Q: The target is the bacterial flagellar assembly factor FliW: MQLTGTRFGAMEYREQDRITLPEGLVGMPNLRQFLIADFEEKVPFRWLQSVDDPSVGFLIAEPALFEPEFSLGLTESDLRGLDVSDPEELGVFVLCTFRGSWQETTGNLMGPVLVHAGSRRGRQVIVEDSGYSTHEPLRALLSGEELEAVQRKVSQTARRQAAVESIG

The starting minibinder is: SESMFEIFLYLIVSIHKKFGVSLEELIKEFFGPNEEDFENFAKQLGLEVTAEQFYQALLEMLEEMLKEEEQ

Backbone model:
Amino acid sequence: MQLTGTRFGAMEYREQDRITLPEGLVGMPNLRQFLIADFEEKVPFRWLQSVDDPSVGFLIAEPALFEPEFSLGLTESDLRGLDVSDPEELGVFVLCTFRGSWQETTGNLMGPVLVHAGSRRGRQVIVEDSGYSTHEPLRALLSGEELEAVQRKVSQTARRQAAVESIG
Amino acid sequence: SESMFEIFLYLIVSIHKKFGVSLEELIKEFFGPNEEDFENFAKQLGLEVTAEQFYQALLEMLEEMLKEEEQ
């Protein structure tokens, strides 16, 4: 099956790849069918794609990317409708928001999305009075060595660009 | 541990490979789209380069990462 009109063009999927959020997302209760696209292992992000509205999708990540000490106290009400006997089978994700650069990327740690892979059902829960925010900043950043390497590569490219322009 | 900047570049490469979106479009989505956005990012990194130079450096780094993954 093919989903067209997404931010990334067309996405191929199988019916068994669908994830159902019976209550949708906060503010979008009518978006109930989703896909999750995985990336390569070294990439700590995934893509949550609405099937109901192809223009709607989110970068998602595990909460530890933003807060290593993240802890979620789940109640039976939080698990209602997930058809799970064991909360250890749950994936926990936070929606990420971009502001045009990774420096402005934030995670909604107040509203994590729970997904059970076996039942293929999920729910967005609200973590009240946790001290978490809807805009937790992405943790830092470049090390001194990594920053120097980036600066070196950029400087090398700039010197090559200047040389090409002087020749041409 | 890997830097978040490097992880972000890997994300761009992964989106490109998985969905076929051009590296140029992805650079603009994540670092732009305006020249001011590129200049601000370069300045925060301590770089004295133009937006075009920074853009070209990002493109070269992503192209190198693509070559490394084909091994």
């Amino acid at each position: 099956m093919q989903l067209t009109g997404t931010r990334f063009g067309a996405m191929e999927y199988r019916e068994q790849d669908r994830i159902t959020l019976p209550e949708g997302l906060v503010g979008m209760p009518n978006l109930r069918q989703f896909l999750i696209a995985d990336f390569e292992e070294k990439v700590p992000f995934r893509w949550l794609q609405s099937v109901d509205d192809p223009s709607v999708g989110f970068l998602i990540a595990e909460p530890a990317l933003f807060e290593p000490e993240f802890s979620l106290g789940l109640t039976e009400s939080d698990l209602r409708g997930l058809d799970v006997s064991d909360p250890e089978e749950l994936g926990v994700f936070v929606l990420c928001t971009f502001r045009g650069s990774w420096q402005e990327t934030t995670g909604n740690l107040m509203g994590p999305v729970l997904v059970h892979a076996g039942s293929r059902r999920g729910r967005q829960v609200i973590v009240e009075d946790s001290g978490y925010s809807t805009h937790e900043p992405l943790r830092a950043l470049l090390s001194g060595e990594e920053l120097e390497a980036v600066q070196r590569k950029v400087s090398q490219t700039a010197r090559r660009q200047a040389a090409v322009e002087s020749i041409g | 541990s890997e830097s978040m900047f490097e992880i972000f570049l890997y994300l761009i490469v992964s989106i490109h490979k998985k969905f076929g979106v051009s590296l140029e479009e992805l650079i603009k989505e994540f670092f732009g789209p305006n020249e001011e956005d590129f200049e601000n990012f370069a300045k925060q990194l301590g770089l004295e380069v133009t937006a075009e130079q920074f853009y070209q450096a990002l493109l070269e780094m992503l192209e190198e990462m693509l070559k490394e993954e084909e091994q």

A: All structures and binding outcomes here are predicted, not measured.

Q: What do the binder edits Glu29→Arg in helix 2 and Glu69→Lys in helix 4 do?

A: Glu29 forms a salt bridge with target Arg7, while Glu69 sits near the like-charged target Glu40. Predicted binding is unchanged, so the starting design remains the parent sequence. Arg29 hydrogen-bonds to Arg7's backbone and Lys69 pairs with Glu40, perhaps just trading one salt bridge for another.

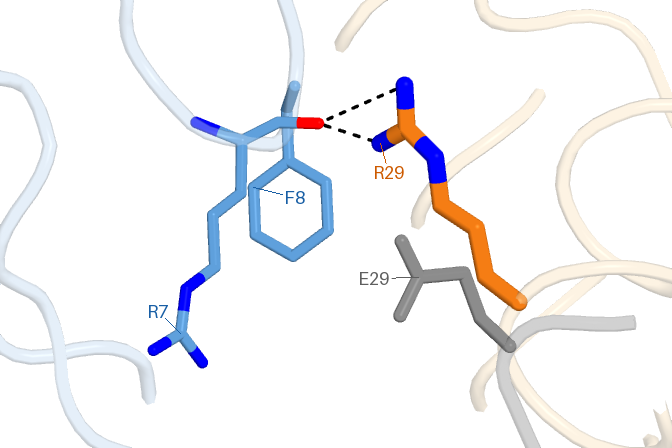
Glu29→Arg beside target Arg7 and Phe8, with the old side chain gray, the new one orange and target residues blue. Here and below, any dashes link polar atoms that lie close in one sampled model; some don't hold up in repeat predictions, and the text doesn't count them.

Q: What about Ser3→Asn in the opening loop with Glu60→Gln in helix 4?

A: Ser3 touches target Leu142 and Glu146; Glu60 bonds with target Thr157 and Arg160. The pair is predicted to be beneficial and enters the parent sequence. Asn3 keeps both neighbours, while Gln60 exchanges the Arg160 salt bridge for a hydrogen bond to target Gln161. New packing elsewhere against target Trp102 and Val154 may contribute.

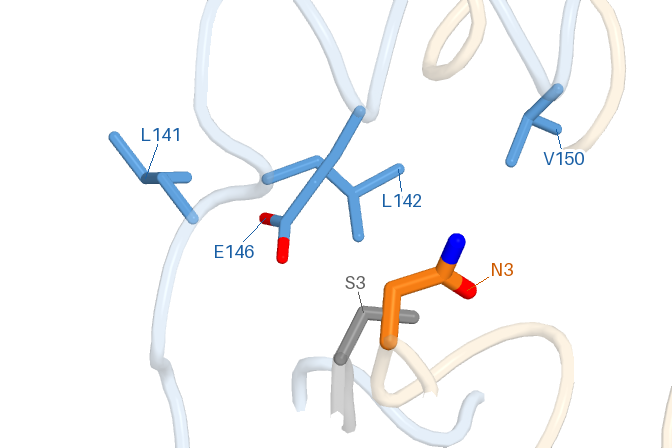
Ser3→Asn near target Leu142 and Glu146.

Q: And Phe5→Leu in helix 1?

A: Phe5 rests against target Val150 and Val154. The edit is predicted to weaken binding and is dropped. Leu5 touches target Trp102 instead, suggesting that reaching the valines takes a larger side chain.

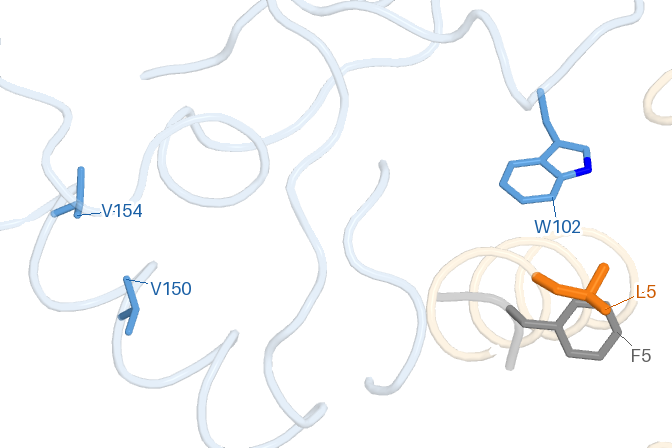
Phe5→Leu among target Trp102, Val150 and Val154.

Q: How does Gln44→Ala in helix 3 fare with Gln60→Glu?

A: Gln44 contacts target Gln103, and Gln60 meets target Thr157 and Gln161. This mutant comes out behind in the prediction. Glu60 regains target Arg160, but Ala44 hardly reaches Gln103 and binder Glu64 loses its own Arg160 bridge. Either edit could be responsible.

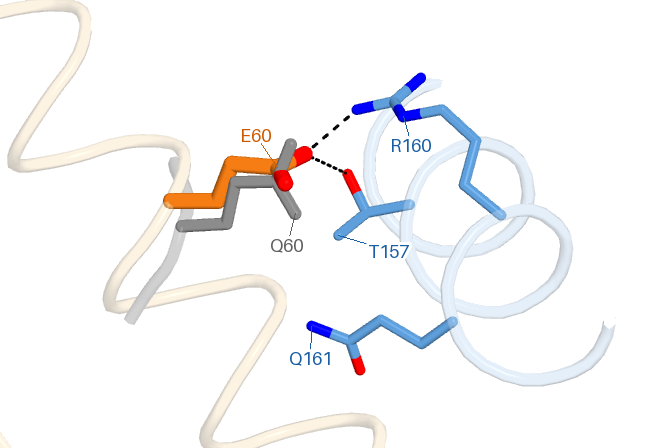
Gln60→Glu beside target Thr157, Arg160 and Gln161.

Q: What of Leu47→Phe in a loop and Gln53→Asn in helix 4?

A: Leu47 lies against target Gln151 and Val154; Gln53 grazes target Ala158. Predicted binding is reduced. Phe47 keeps both partners and adds target Ser155, while Asn53 stays peripheral, so the contacts leave the loss unexplained.

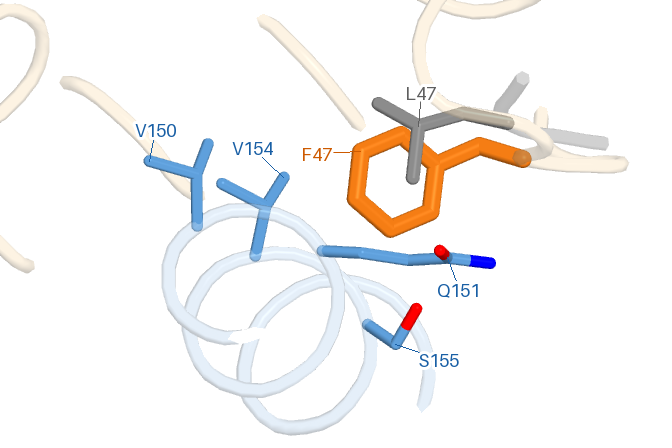
Leu47→Phe near target Gln151, Val154 and Ser155.

Q: What happens with Leu11→Ile in helix 1?

A: Leu11 nestles among target Phe39, Val43, Phe45 and Leu59. The edit is predicted to be strongly deleterious. The binder can no longer be placed reliably; isoleucine's branch next to the backbone may suit this pocket or the helix poorly.

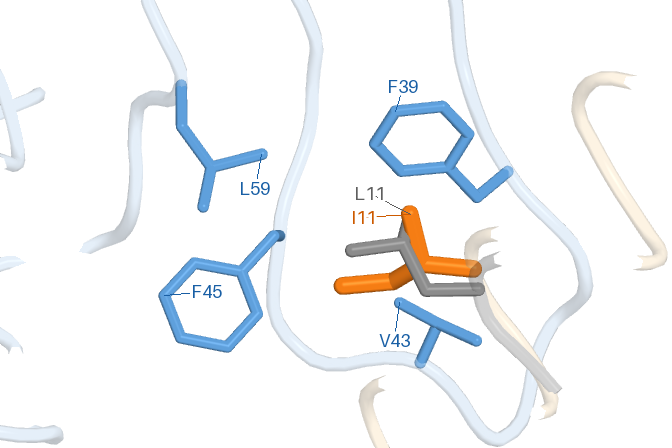
Leu11→Ile with target Phe39, Val43, Phe45 and Leu59.

Q: And Phe54→Ser with Gln60→Leu, both in helix 4?

A: Phe54 touches target Val154, and Gln60 target Thr157 and Gln161. The pair is predicted to be neutral and is not kept. Ser54 only brushes Val154, while Leu60 still meets Thr157. Either the ring and the Gln161 hydrogen bond matter little, or the effects offset.

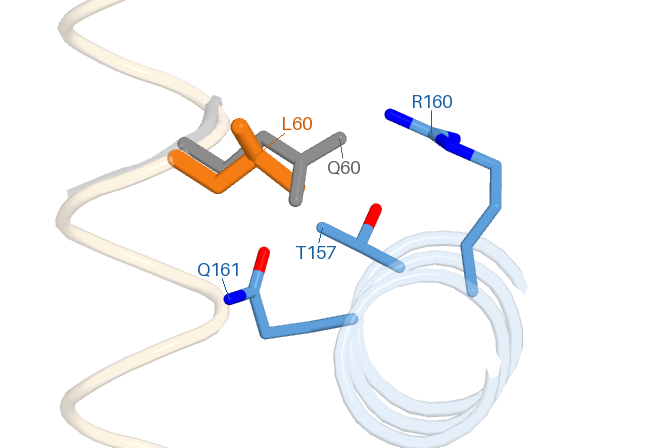
Gln60→Leu beside target Thr157, Arg160 and Gln161.

Q: What does Glu2→Leu do in the opening loop?

A: Glu2 has no lasting target partner. Predicted binding is improved, and Leu2 joins the parent sequence. It leans on target Lys42, plausibly using the lysine's hydrocarbon stem, and binder Glu64 gains a salt bridge to target Lys153.

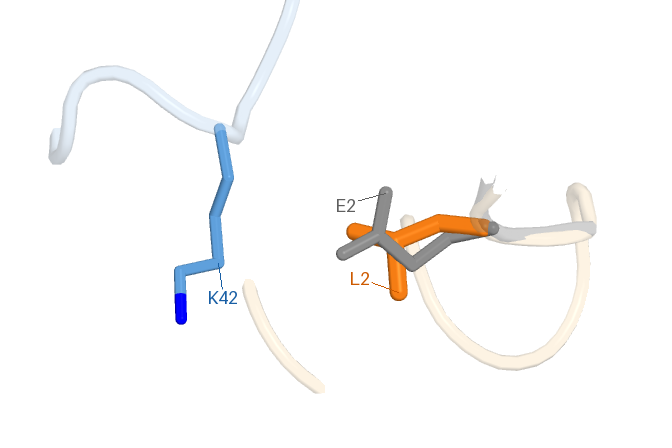
Glu2→Leu next to target Lys42.

Q: How about Tyr10→Glu in helix 1 with Gln60→Leu?

A: Tyr10 lies along target Lys42; Gln60 meets target Thr157 and Gln161. Predicted binding is unchanged, as is the parent sequence. Leu60 retains Thr157, and Glu10 pairs with Lys42 but approaches target Glu40, so attraction and repulsion may cancel.

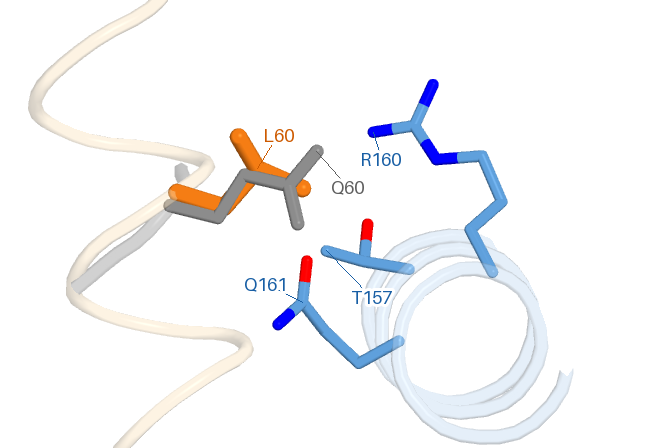
Gln60→Leu near target Thr157, Arg160 and Gln161.

Q: What follows from Leu2→Gln and Leu11→Phe?

A: Leu2 touches target Lys42, and Leu11 fills the pocket by target Phe39. Together the edits are predicted to weaken binding. Gln2 nearly loses Lys42; Phe11 keeps the pocket contacts, but binder Phe8 leaves target Phe45. Lost packing or crowding could each explain it.

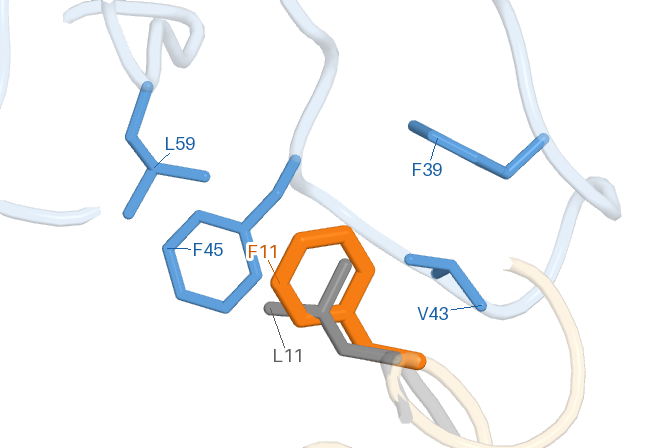
Leu11→Phe among target Phe39, Val43, Phe45 and Leu59.

Q: And Val21→Ala, in the loop after helix 1?

A: Val21 sits against target Phe8. The edit is predicted to strengthen binding and is carried forward. Ala21 adds a backbone hydrogen bond to that residue, while binder Phe19 gains one to target Ala10 and reaches target Ala37 and Trp47. The smaller side chain probably lets the backbones approach.

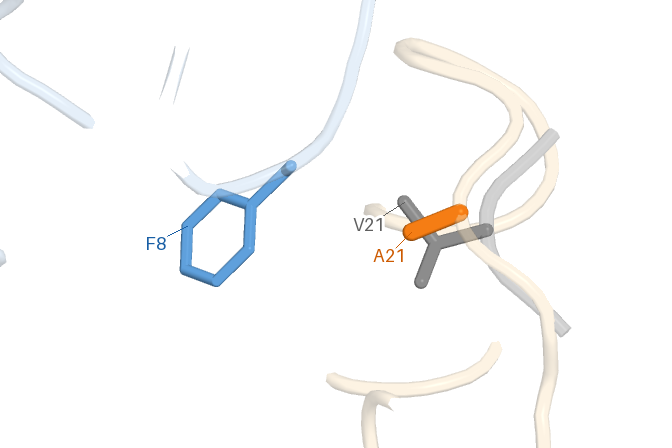
Val21→Ala beside target Phe8.

Q: What about Met4→Ile and Tyr10→His in helix 1?

A: Met4 contacts target Trp102 and Leu138, and Tyr10 target Lys42. This mutant is predicted to be neutral and is set aside. Ile4 adds target Leu142, and His10 hydrogen-bonds to target Glu40, but binder Lys17 loses its Glu40 bridge, possibly offsetting those gains.

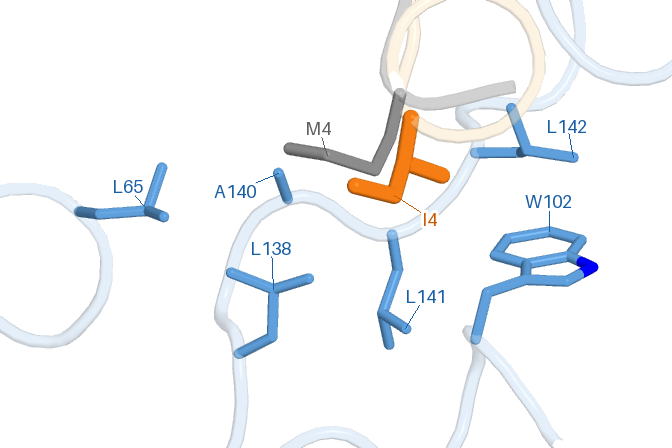
Met4→Ile among target Trp102, Leu138 and Leu142.

Q: How do Phe31→Gln in helix 2 and Gln53→Tyr fare?

A: Phe31 skims target Gly100 and Trp102; Gln53 has no regular partner. The mutant comes out behind in the prediction. Gln31 remains marginal and Tyr53 reaches target Ala158, so the contacts offer no clear cause. Phe31 might support the binder's own fold.

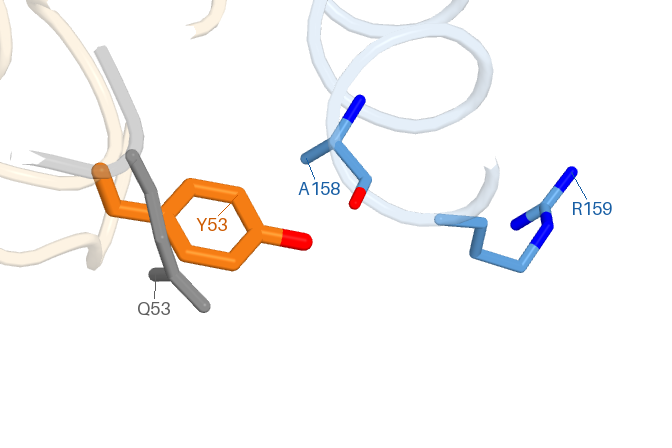
Gln53→Tyr near target Ala158 and Arg159.

Q: And Phe5→Ile with Leu47→Arg?

A: Phe5 now touches target Trp102 and Val150, and Leu47 target Gln151 and Val154. The pair is predicted to be deleterious. Ile5 keeps only Val150, Arg47 finds no stable partner, and binder Leu45 loses its backbone hydrogen bond to Gln151. Poorer hydrophobic packing at either site is a likely cause.

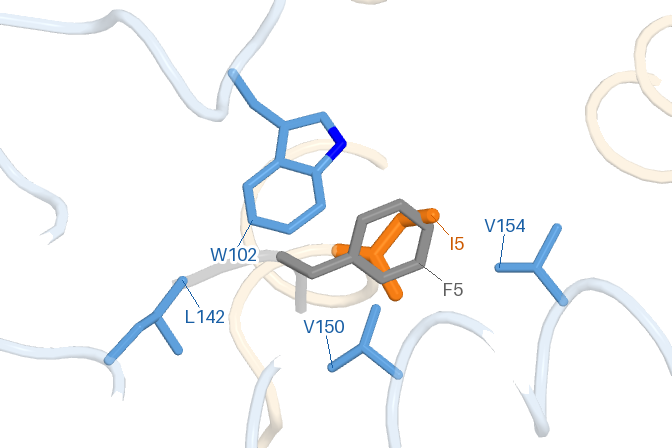
Phe5→Ile among target Trp102, Val150 and Val154.

Q: What do Phe41→Asp in helix 3 and Gln56→Lys in helix 4 do?

A: Phe41 covers target Gly100, Ser101 and Trp102; Gln56 scarcely reaches target Gln161. This mutant comes out ahead in the prediction and becomes the parent sequence. Asp41 hydrogen-bonds to target Ser101, Trp102 and Gln103, while Lys56 lies against Gln161 and pairs with target Glu165. Both look like good polar matches, though their contributions cannot be separated.

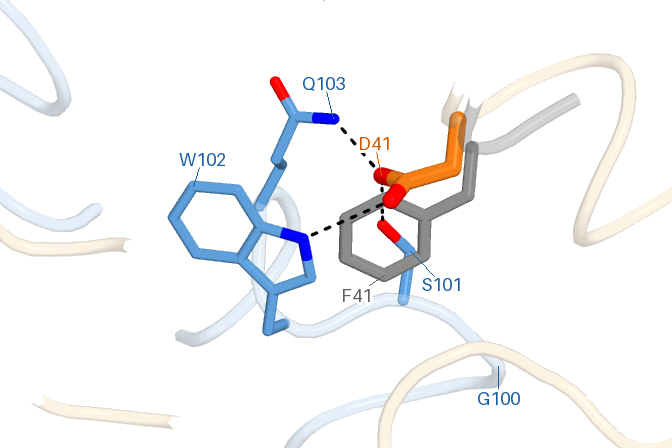
Phe41→Asp beside target Ser101, Trp102 and Gln103.

Q: What about Gln53→Glu?

A: Gln53 makes no persistent target contact. Predicted binding is unchanged, and glutamine stays. Glu53 also finds no partner, which probably explains why its charge matters little.

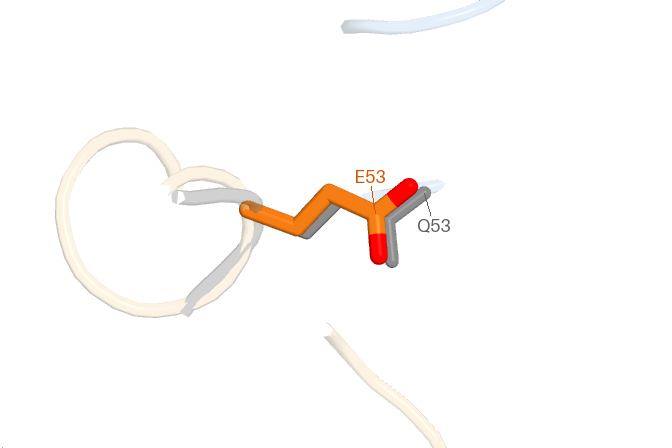
Gln53→Glu, with no target residue close enough to draw.

Q: And Leu45→Tyr in helix 3 with Glu64→Trp in helix 4?

A: Leu45 contacts target Trp102, Gln103, Leu147 and Gln151; Glu64 pairs with target Arg160. Predicted binding is reduced. Tyr45 touches only target Glu148 and Gln151, and Trp64 engages nothing consistently. Losing the hydrophobic seat, the salt bridge or both may be the cost.

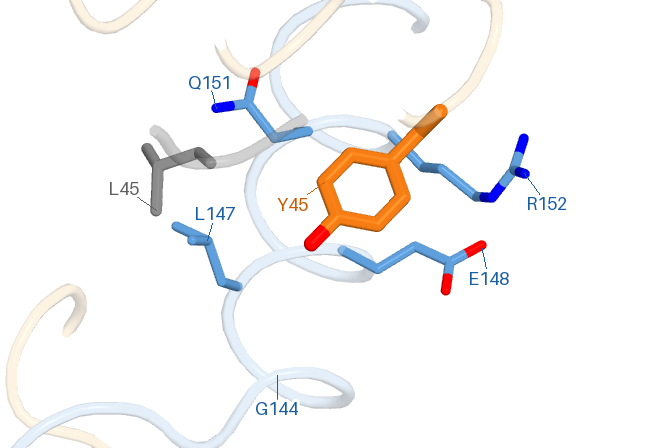
Leu45→Tyr near target Leu147, Glu148 and Gln151, with the old binder overlaid on the new pose.

Q: What does Tyr10→His do alone?

A: Tyr10 rests on target Lys42. The edit is predicted to be neutral and is not adopted. His10 holds the same contact, suggesting that either ring serves.

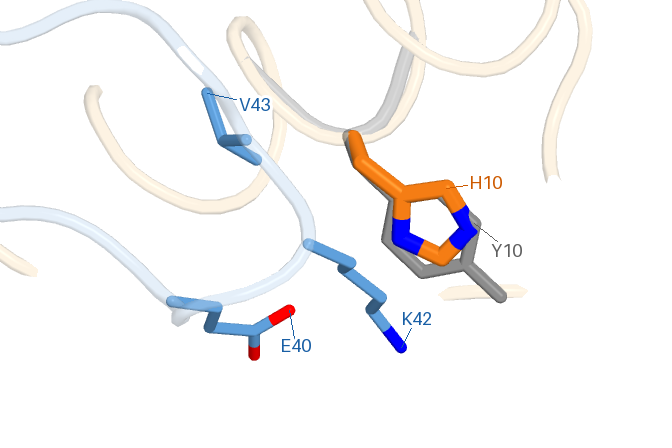
Tyr10→His near target Glu40, Lys42 and Val43.

Q: How about Gly20→Pro, in the loop after helix 1, with Phe54→Glu?

A: Gly20 grazes target Phe8, and Phe54 touches target Val154. The pair is predicted to weaken binding. Pro20 meets target Gly9 and Ala10, but binder Phe19 loses its backbone bond to Ala10, and Glu54 puts a charge against Val154. Either a constrained loop or that mismatch could be responsible.

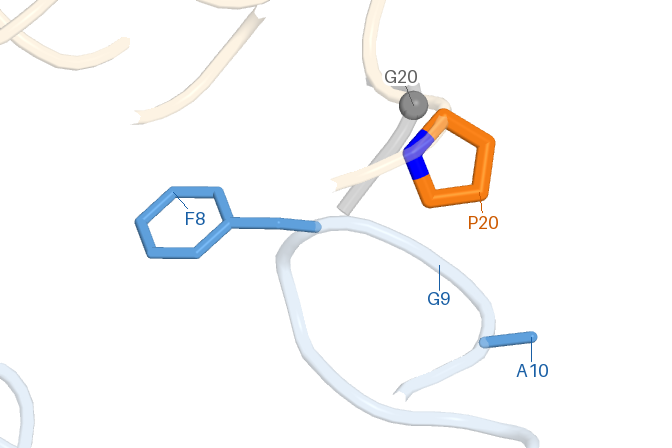
Gly20→Pro beside target Phe8, Gly9 and Ala10.

Q: Which design is best overall?

A: The one carrying Glu2→Leu, Ser3→Asn, Val21→Ala, Phe41→Asp, Gln56→Lys and Glu60→Gln comes out far ahead of the start in the prediction, with a confidently modelled interface: SLNMFEIFLYLIVSIHKKFGASLEELIKEFFGPNEEDFENDAKQLGLEVTAEQFYKALLQMLEEMLKEEEQ

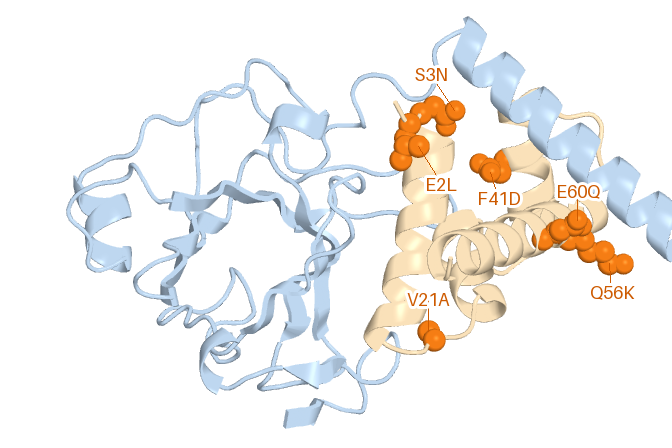
The final complex, with the target pale blue, the binder pale orange and the changed side chains as orange spheres.

Q: What does FliW want from a binder?

A: The predictions favor a hydrophobic face on binder helix 1, with Leu11 in the pocket by target Phe39 and aromatic Phe5 against target Trp102, Val150 and Val154. They favor small Ala21, which appears to allow backbone pairing with target Phe8 and Ala10. Evidence from paired edits also supports binder Leu45 and Leu47 against the target helix around Gln151, Asp41 bonding to the target's Trp102 loop, and Lys56 facing target Glu165. At the edge, binder Leu2 is preferred over glutamate, while position 10 tolerates some variety.

Above all, the predictions argue against isoleucine at binder position 11, and they also disfavor shrinking Phe5. Less certainly, because these edits come in pairs, they discourage aromatic rings at 11, 45 or 47, arginine at 47 and proline at 20.